# Reading mutations in a minibinder for thioredoxin 1

The target is thioredoxin 1 from Bacillaceae: MTKPIEITIRKLSKPGCRPCAVLSYAMADIGDQLTQANAVVSEHDITQEPELIAQYGITGVPVMIYERNGVEVARLSGMVSAEEILEAVEYAKEVR

The starting design is a 63-residue minibinder: MEMDEESLAIAREEFEVQKARALEQYPGATVTSVEEPDFIEFEVRAPDGRELLRRIIFQQERL

Co-folded model of the target and the binder:
């Protein structure tokens, strides 16, 4: 029986945020790798969805929230590298 | 790349908020952390030792 583990990544950012732009550069290089790892990214502009600030308790942007079966299992905040992004997908699949 | 004082203050604030929320969500949990020049990393573990989640905080922009 095979059940591919899907990781949902919620990327919280806002316009004009320089660390957010740096993160976007790192993300642009790995779209295929994220797809191969069964990771789905949703983009969230917190100026248009400000309720996410209190919901996830964030004090800065960007933030990437990794969920497995609706449960947060990892979080990367700030200017992370492509390597950290991909490593966190694997961590999120393996943590129990 | 090392965080300057402002960036580190932002990261420390994020860590304290996330620690408090984790302890509310998982009563009896423990939080262990490491602060490096360019990031703060922490884990949350259940009372039985099971790892629940890990978070890493690099440079952000304050909301």
């Amino acid at each position: 029986m095979t059940k591919p583990i899907e990781i949902t990544i919620r990327k919280l950012s806002k316009p004009g945020c320089r660390p957010c732009a740096v993160l976007s550069y790192a993300m642009a290089d790995i779209g295929d790798q994220l797809t191969q790892a069964n990771a789905v990214v949703s983009e969230h502009d917190i100026t248009q969805e400000p309720e996410l600030i209190a919901q996830y308790g964030i004090t800065g942007v960007p933030v990437m929230i990794y969920e497995r079966n609706g449960v947060e299992v990892a979080r990367l905040s700030g200017m992370v590298s492509a390597e950290e992004i991909l490593e966190a997908v694997e961590y999120a699949k393996e943590v129990r | 790349m090392e965080m300057d004082e402002e960036s580190l203050a932002i990261a420390r604030e994020e860590f304290e908020v996330q620690k408090a929320r984790a302890l509310e969500q998982y009563p009896g949990a423990t939080v262990t952390s490491v602060e490096e020049p360019d990031f703060i990393e922490f884990e949350v573990r259940a009372p039985d030792g099971r790892e629940l989640l890990r978070r890493i905080i690099f440079q952000q922009e304050r909301l």

The site centers on the target's V71–S77 strand, with neighboring loops around T59 and M79 and a C-terminal stretch from Y91 to R96. All structures and binding effects described here are computed predictions, not measurements.

## 1. Q59R

Binder loop residue Q59 rests against target M79, and their backbones share a hydrogen bond. How would predicted binding shift with Q59R?

It would likely weaken, so Q59 stays. Arginine keeps both interactions, which leaves the loss unexplained by the contacts.

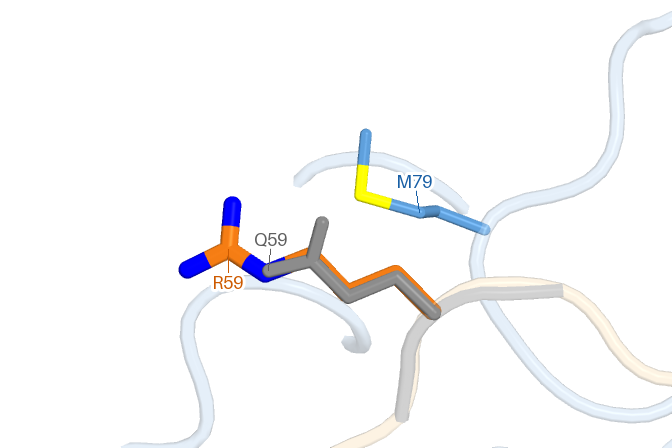
Q59R beside target M79, with the old side chain gray, the new one orange and the target blue. Dashes in these pictures mark polar contacts in a single prediction; the text follows the consensus of the predictions, so the two can differ.

## 2. Q59F

Phenylalanine replaces the same glutamine beside target M79. Is the Q59F mutant an upgrade or a downgrade?

A large predicted downgrade, and it is dropped. The ring keeps the original contacts and also reaches target P19. Both larger replacements fare worse, suggesting that bulk fits poorly here.

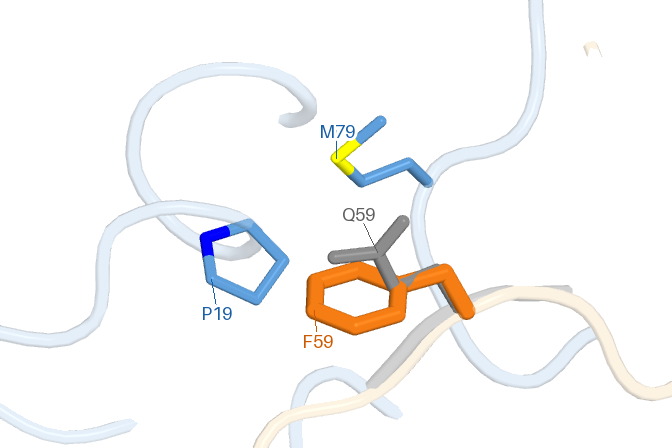
Q59F with target P19 and M79.

## 3. E14W

In the binder's first helix, E14 hydrogen-bonds to the backbone and side chain of target T59 and forms a salt bridge with target R75. Should we expect E14W to leave binding intact, or change it?

Expect a change much for the worse, so E14 stays. The mutant cannot be placed reliably on the target. Bulky, uncharged tryptophan probably cannot replace the carboxylate's polar network.

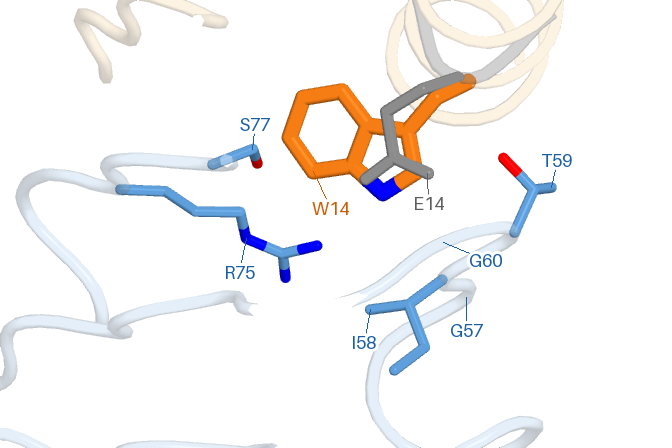
E14W laid onto the earlier design's pose, near target T59, R75 and S77.

## 4. E51D

Binder loop residue E51 lies against target Y91 and V95, hydrogen-bonding to the tyrosine. With E51D, is binding tightened or loosened?

Tightened, by the look of the prediction, making this the best design so far. The shorter aspartate only grazes target Y91, V95 and R96, so the contacts do not explain the gain.

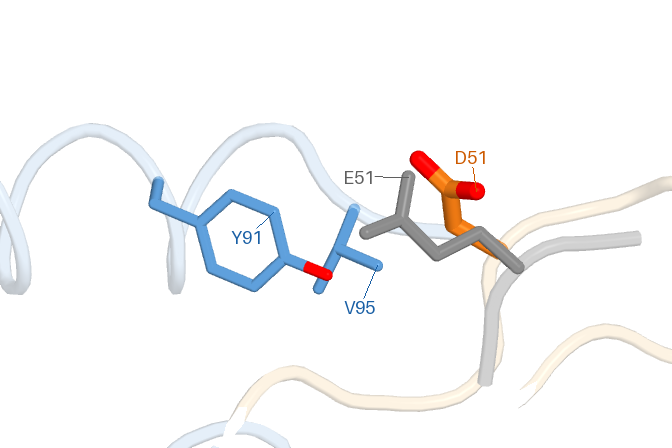
E51D with target Y91 and V95.

## 5. F58A

Binder loop residue F58 covers target G78, M79, V80 and E84, while its backbone pairs with target S77. Is binding gained or reduced with F58A?

Predicted binding is reduced, and F58 stays. Alanine keeps the backbone bond but packs only against target G78. Binder F39 and I56 now touch target E84, while binder R21 loses its bond to target Q55. A methyl group probably offers too little to replace the ring's contacts.

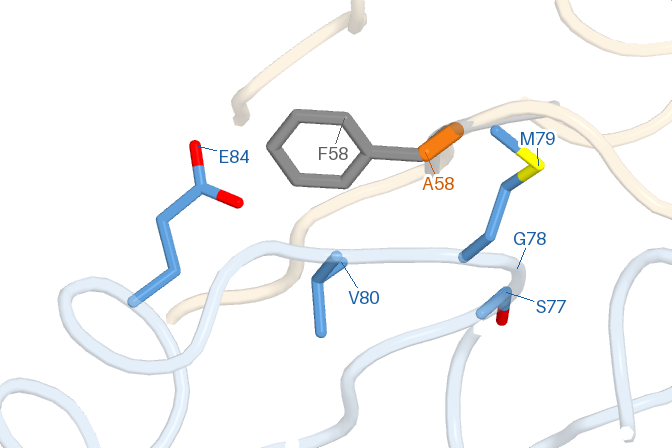
F58A with target S77–V80 and E84.

## 6. Q18E

In the best design so far, helix residue Q18 only brushes target R75 and S77. If Q18E were made, would binding suffer?

Yes, it is predicted to suffer greatly, so Q18 stays. Glutamate settles against target R75 and forms a salt bridge, contacts that do not explain the loss. One possibility is that partly burying a charge costs more than the bridge repays.

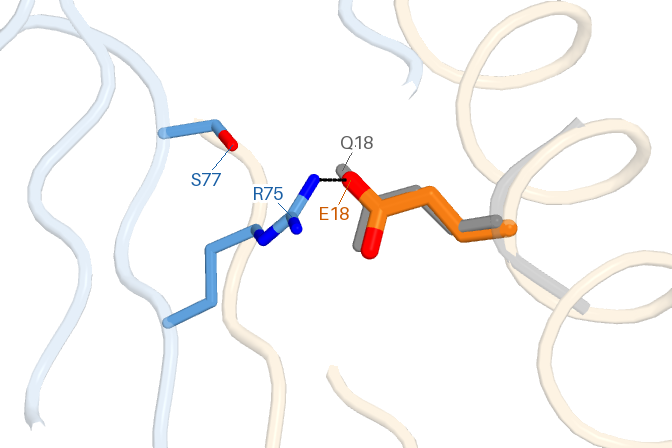
Q18E with target R75 and S77.

## 7. F39K

F39, in the binder's second strand, has no lasting contact with the target. How would predicted binding shift with F39K?

It would probably strengthen, and F39K is carried forward with E51D. Lysine has no consistent partner either, though binder L52 gains a backbone hydrogen bond to target R96. Attraction to nearby target E84 might help, but no direct contact establishes that.

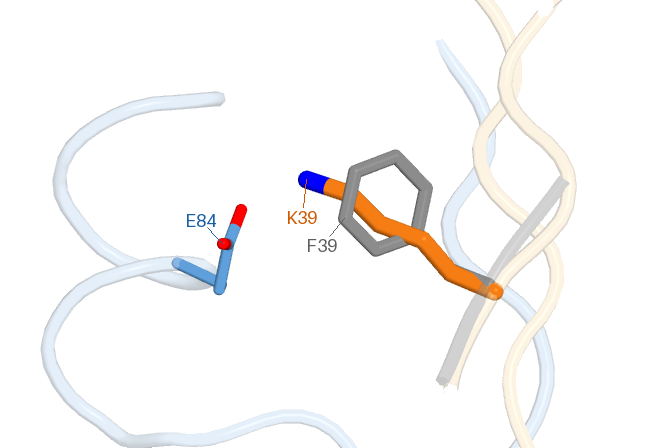
F39K with target E84.

## 8. R55G

In the binder's third strand, R55 forms a salt bridge with target E72 but also presses against positively charged target R75. Is R55G an upgrade or a downgrade?

A predicted upgrade, and it joins the best design so far. Glycine hardly touches target R75. Binder Q18 now packs against that arginine, binder R21 approaches it, and binder L53 meets target E72, while some contacts with target Y56, Y91 and R96 disappear. Removing the repulsion from binder R55 plausibly outweighs losing its salt bridge.

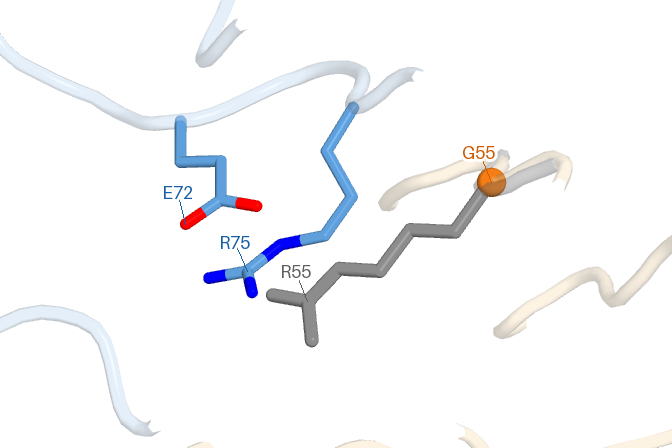
R55G with target E72 and R75.

## 9. D51P

Binder D51 skims target Y91, V95 and R96. Should we expect D51P to leave binding intact, or change it?

Expect it to stay intact, and D51 remains. Proline rests on target V95 and shares a backbone hydrogen bond with target R96, which binder R50 also touches. These peripheral contacts apparently add little.

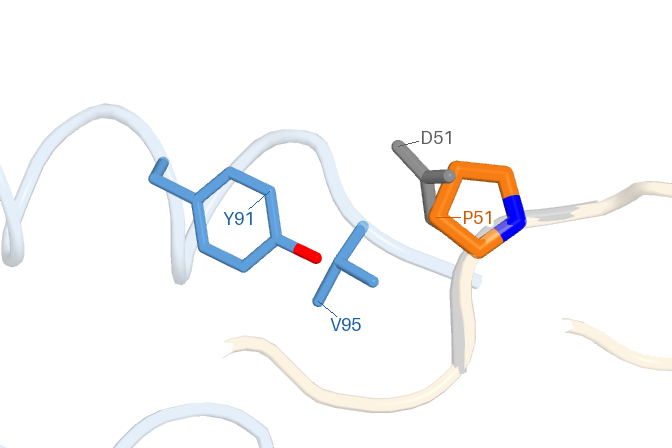
D51P with target Y91 and V95.

## 10. Y26R

Binder loop residue Y26 hydrogen-bonds to target R96. With Y26R, is modelled binding tightened or loosened?

Seemingly neither, so Y26 stays. Arginine finds no stable target contact, suggesting that the tyrosine's bond is dispensable.

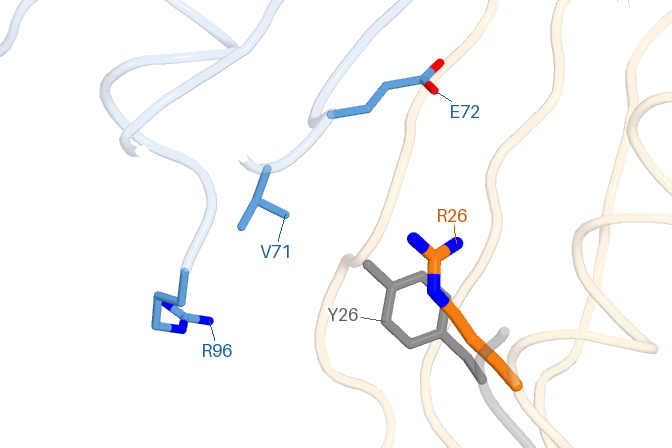
Y26R with target V71, E72 and R96.

## 11. F58P

Binder F58 combines ring packing with a backbone hydrogen bond to target S77. Is binding gained or reduced with F58P?

Predicted binding is sharply reduced, and the mutant is dropped. Proline touches target S77–V80, but the backbone bond disappears, as does binder Q59's packing on target M79. A new salt bridge from binder K39 to target E84 does not compensate. Proline lacks a backbone NH, which probably disrupts the pairing.

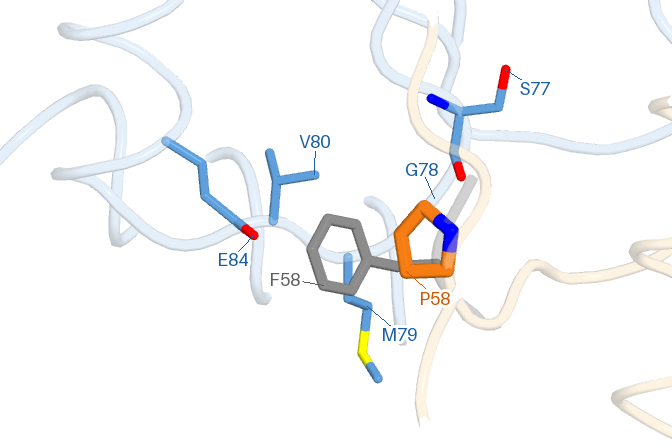
F58P with target S77–V80 and E84.

## 12. R54Q

Binder strand residue R54 pairs its backbone with target V73 and R75 and leans on target Y91. If R54Q were made, would binding suffer?

No, it is predicted to hold steady, and R54 remains. Glutamine preserves all these contacts, so the positive charge seems unnecessary.

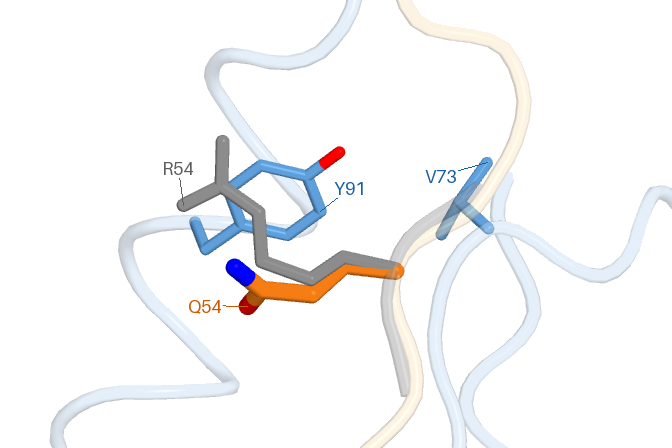
R54Q with target V73 and Y91.

## 13. E61A

In the binder's tail, E61 forms a salt bridge with target K14, touches target C17 and P19, and pairs its backbone with target V61. How would predicted binding shift with E61A?

It would probably not shift, so E61 stays. Alanine retains the backbone bond and the contact with target P19, while binder R62 gains a backbone hydrogen bond to target K14. The salt bridge appears replaceable.

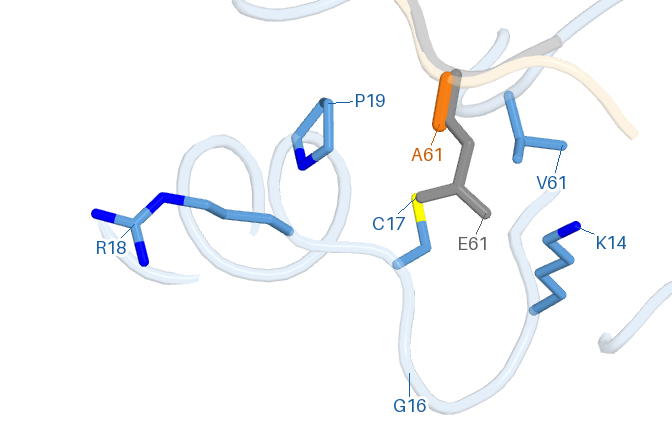
E61A with target K14, C17, P19 and V61.

## 14. F58T

The ring of binder F58 spans target G78–V80 and E84. Is F58T an upgrade or a downgrade?

Neither; the prediction is a sideways move, and F58 stays. Threonine preserves the backbone pairing and adds hydrogen bonds to the backbones of target S77 and M79. Binder K39 and I56 engage target E84, and binder Q60 bonds to target P62. Together, these gains may offset the lost ring.

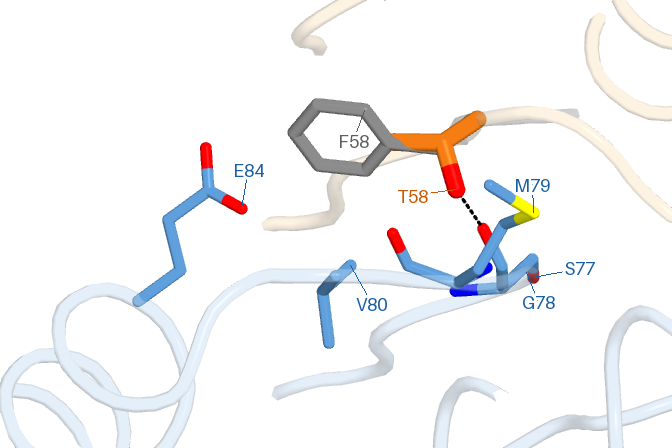
F58T with target S77–V80 and E84.

## 15. E61M

Binder E61 offers its charge to target K14 and lies against target C17 and P19. Should we expect E61M to leave binding intact, or change it?

Expect it to stay intact, and E61 is kept. Methionine loses the salt bridge but preserves the packing and the backbone bond to target V61. As with alanine, the backbone seems to matter more than the charge.

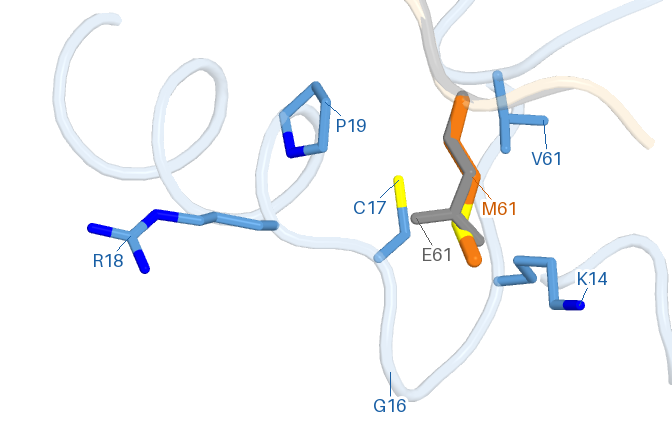
E61M with target K14, C17, P19 and V61.

## 16. D51R

Binder D51 has only glancing contact with target Y91, V95 and R96. With the charge reversal D51R, is modelled binding tightened or loosened?

Seemingly neither, so D51 stays. Arginine lies against target Y91, and binder R50 meets target R96. Position 51 apparently needs no particular charge.

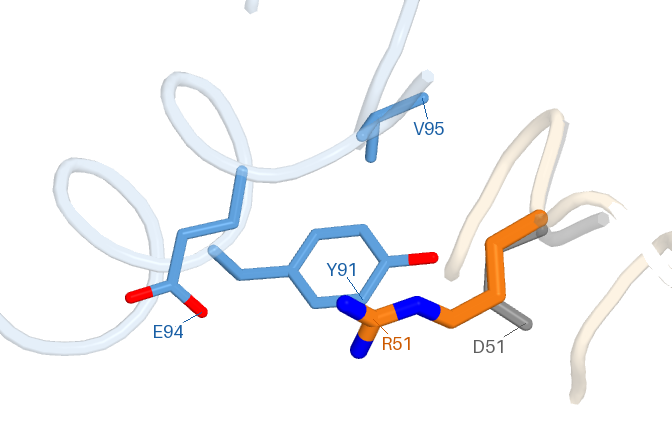
D51R with target Y91, E94 and V95.

## 17. L63I

The binder's C-terminal L63 nestles among target I46, I53 and I58–V61, pairing its backbone with target T59. Is binding gained or reduced with L63I?

Neither; predicted binding is essentially unchanged, and L63 stays. Isoleucine makes the same contacts, although binder V17 loses touch with target T59. This hydrophobic pocket seems to accept either branched shape.

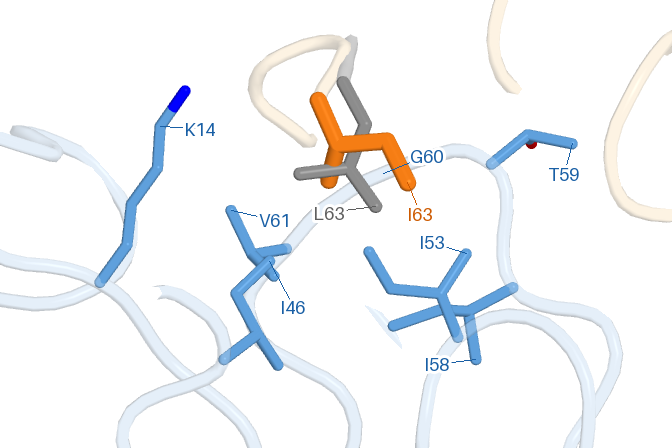
L63I with target I46, I53 and I58–V61.

## What the predictions favor

The best design overall carries F39K/E51D/R55G and is predicted to bind far better than the start: MEMDEESLAIAREEFEVQKARALEQYPGATVTSVEEPDKIEFEVRAPDGRDLLRGIIFQQERL

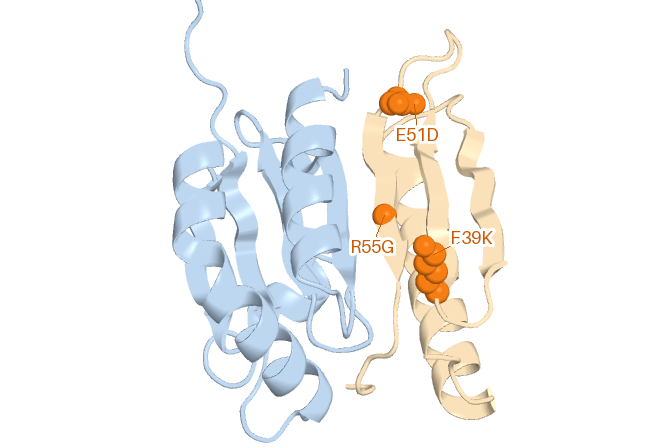
The final complex, with the target pale blue, the binder pale orange and the side chains that differ from the start as orange spheres.

The predictions favor a binder whose backbone pairs with target V73–M79 through positions 54, 56, 58 and 59, and with target V61 and T59 through positions 61 and 63. Among binder side chains, they favor glutamate at 14 to link target T59 and R75, and neutral glutamine at 18 and 59. Binder position 58 suits phenylalanine for packing or threonine for hydrogen bonding, while 63 suits leucine or isoleucine.

Elsewhere on the binder, lysine is preferred to phenylalanine at 39, and aspartate, proline or arginine to glutamate at 51. Positions 26, 54 and 61 tolerate the replacements tried. The binder choices predicted to be worth avoiding are tryptophan at 14, glutamate at 18, alanine or proline at 58, arginine or phenylalanine at 59, and an arginine at 55 facing target R75.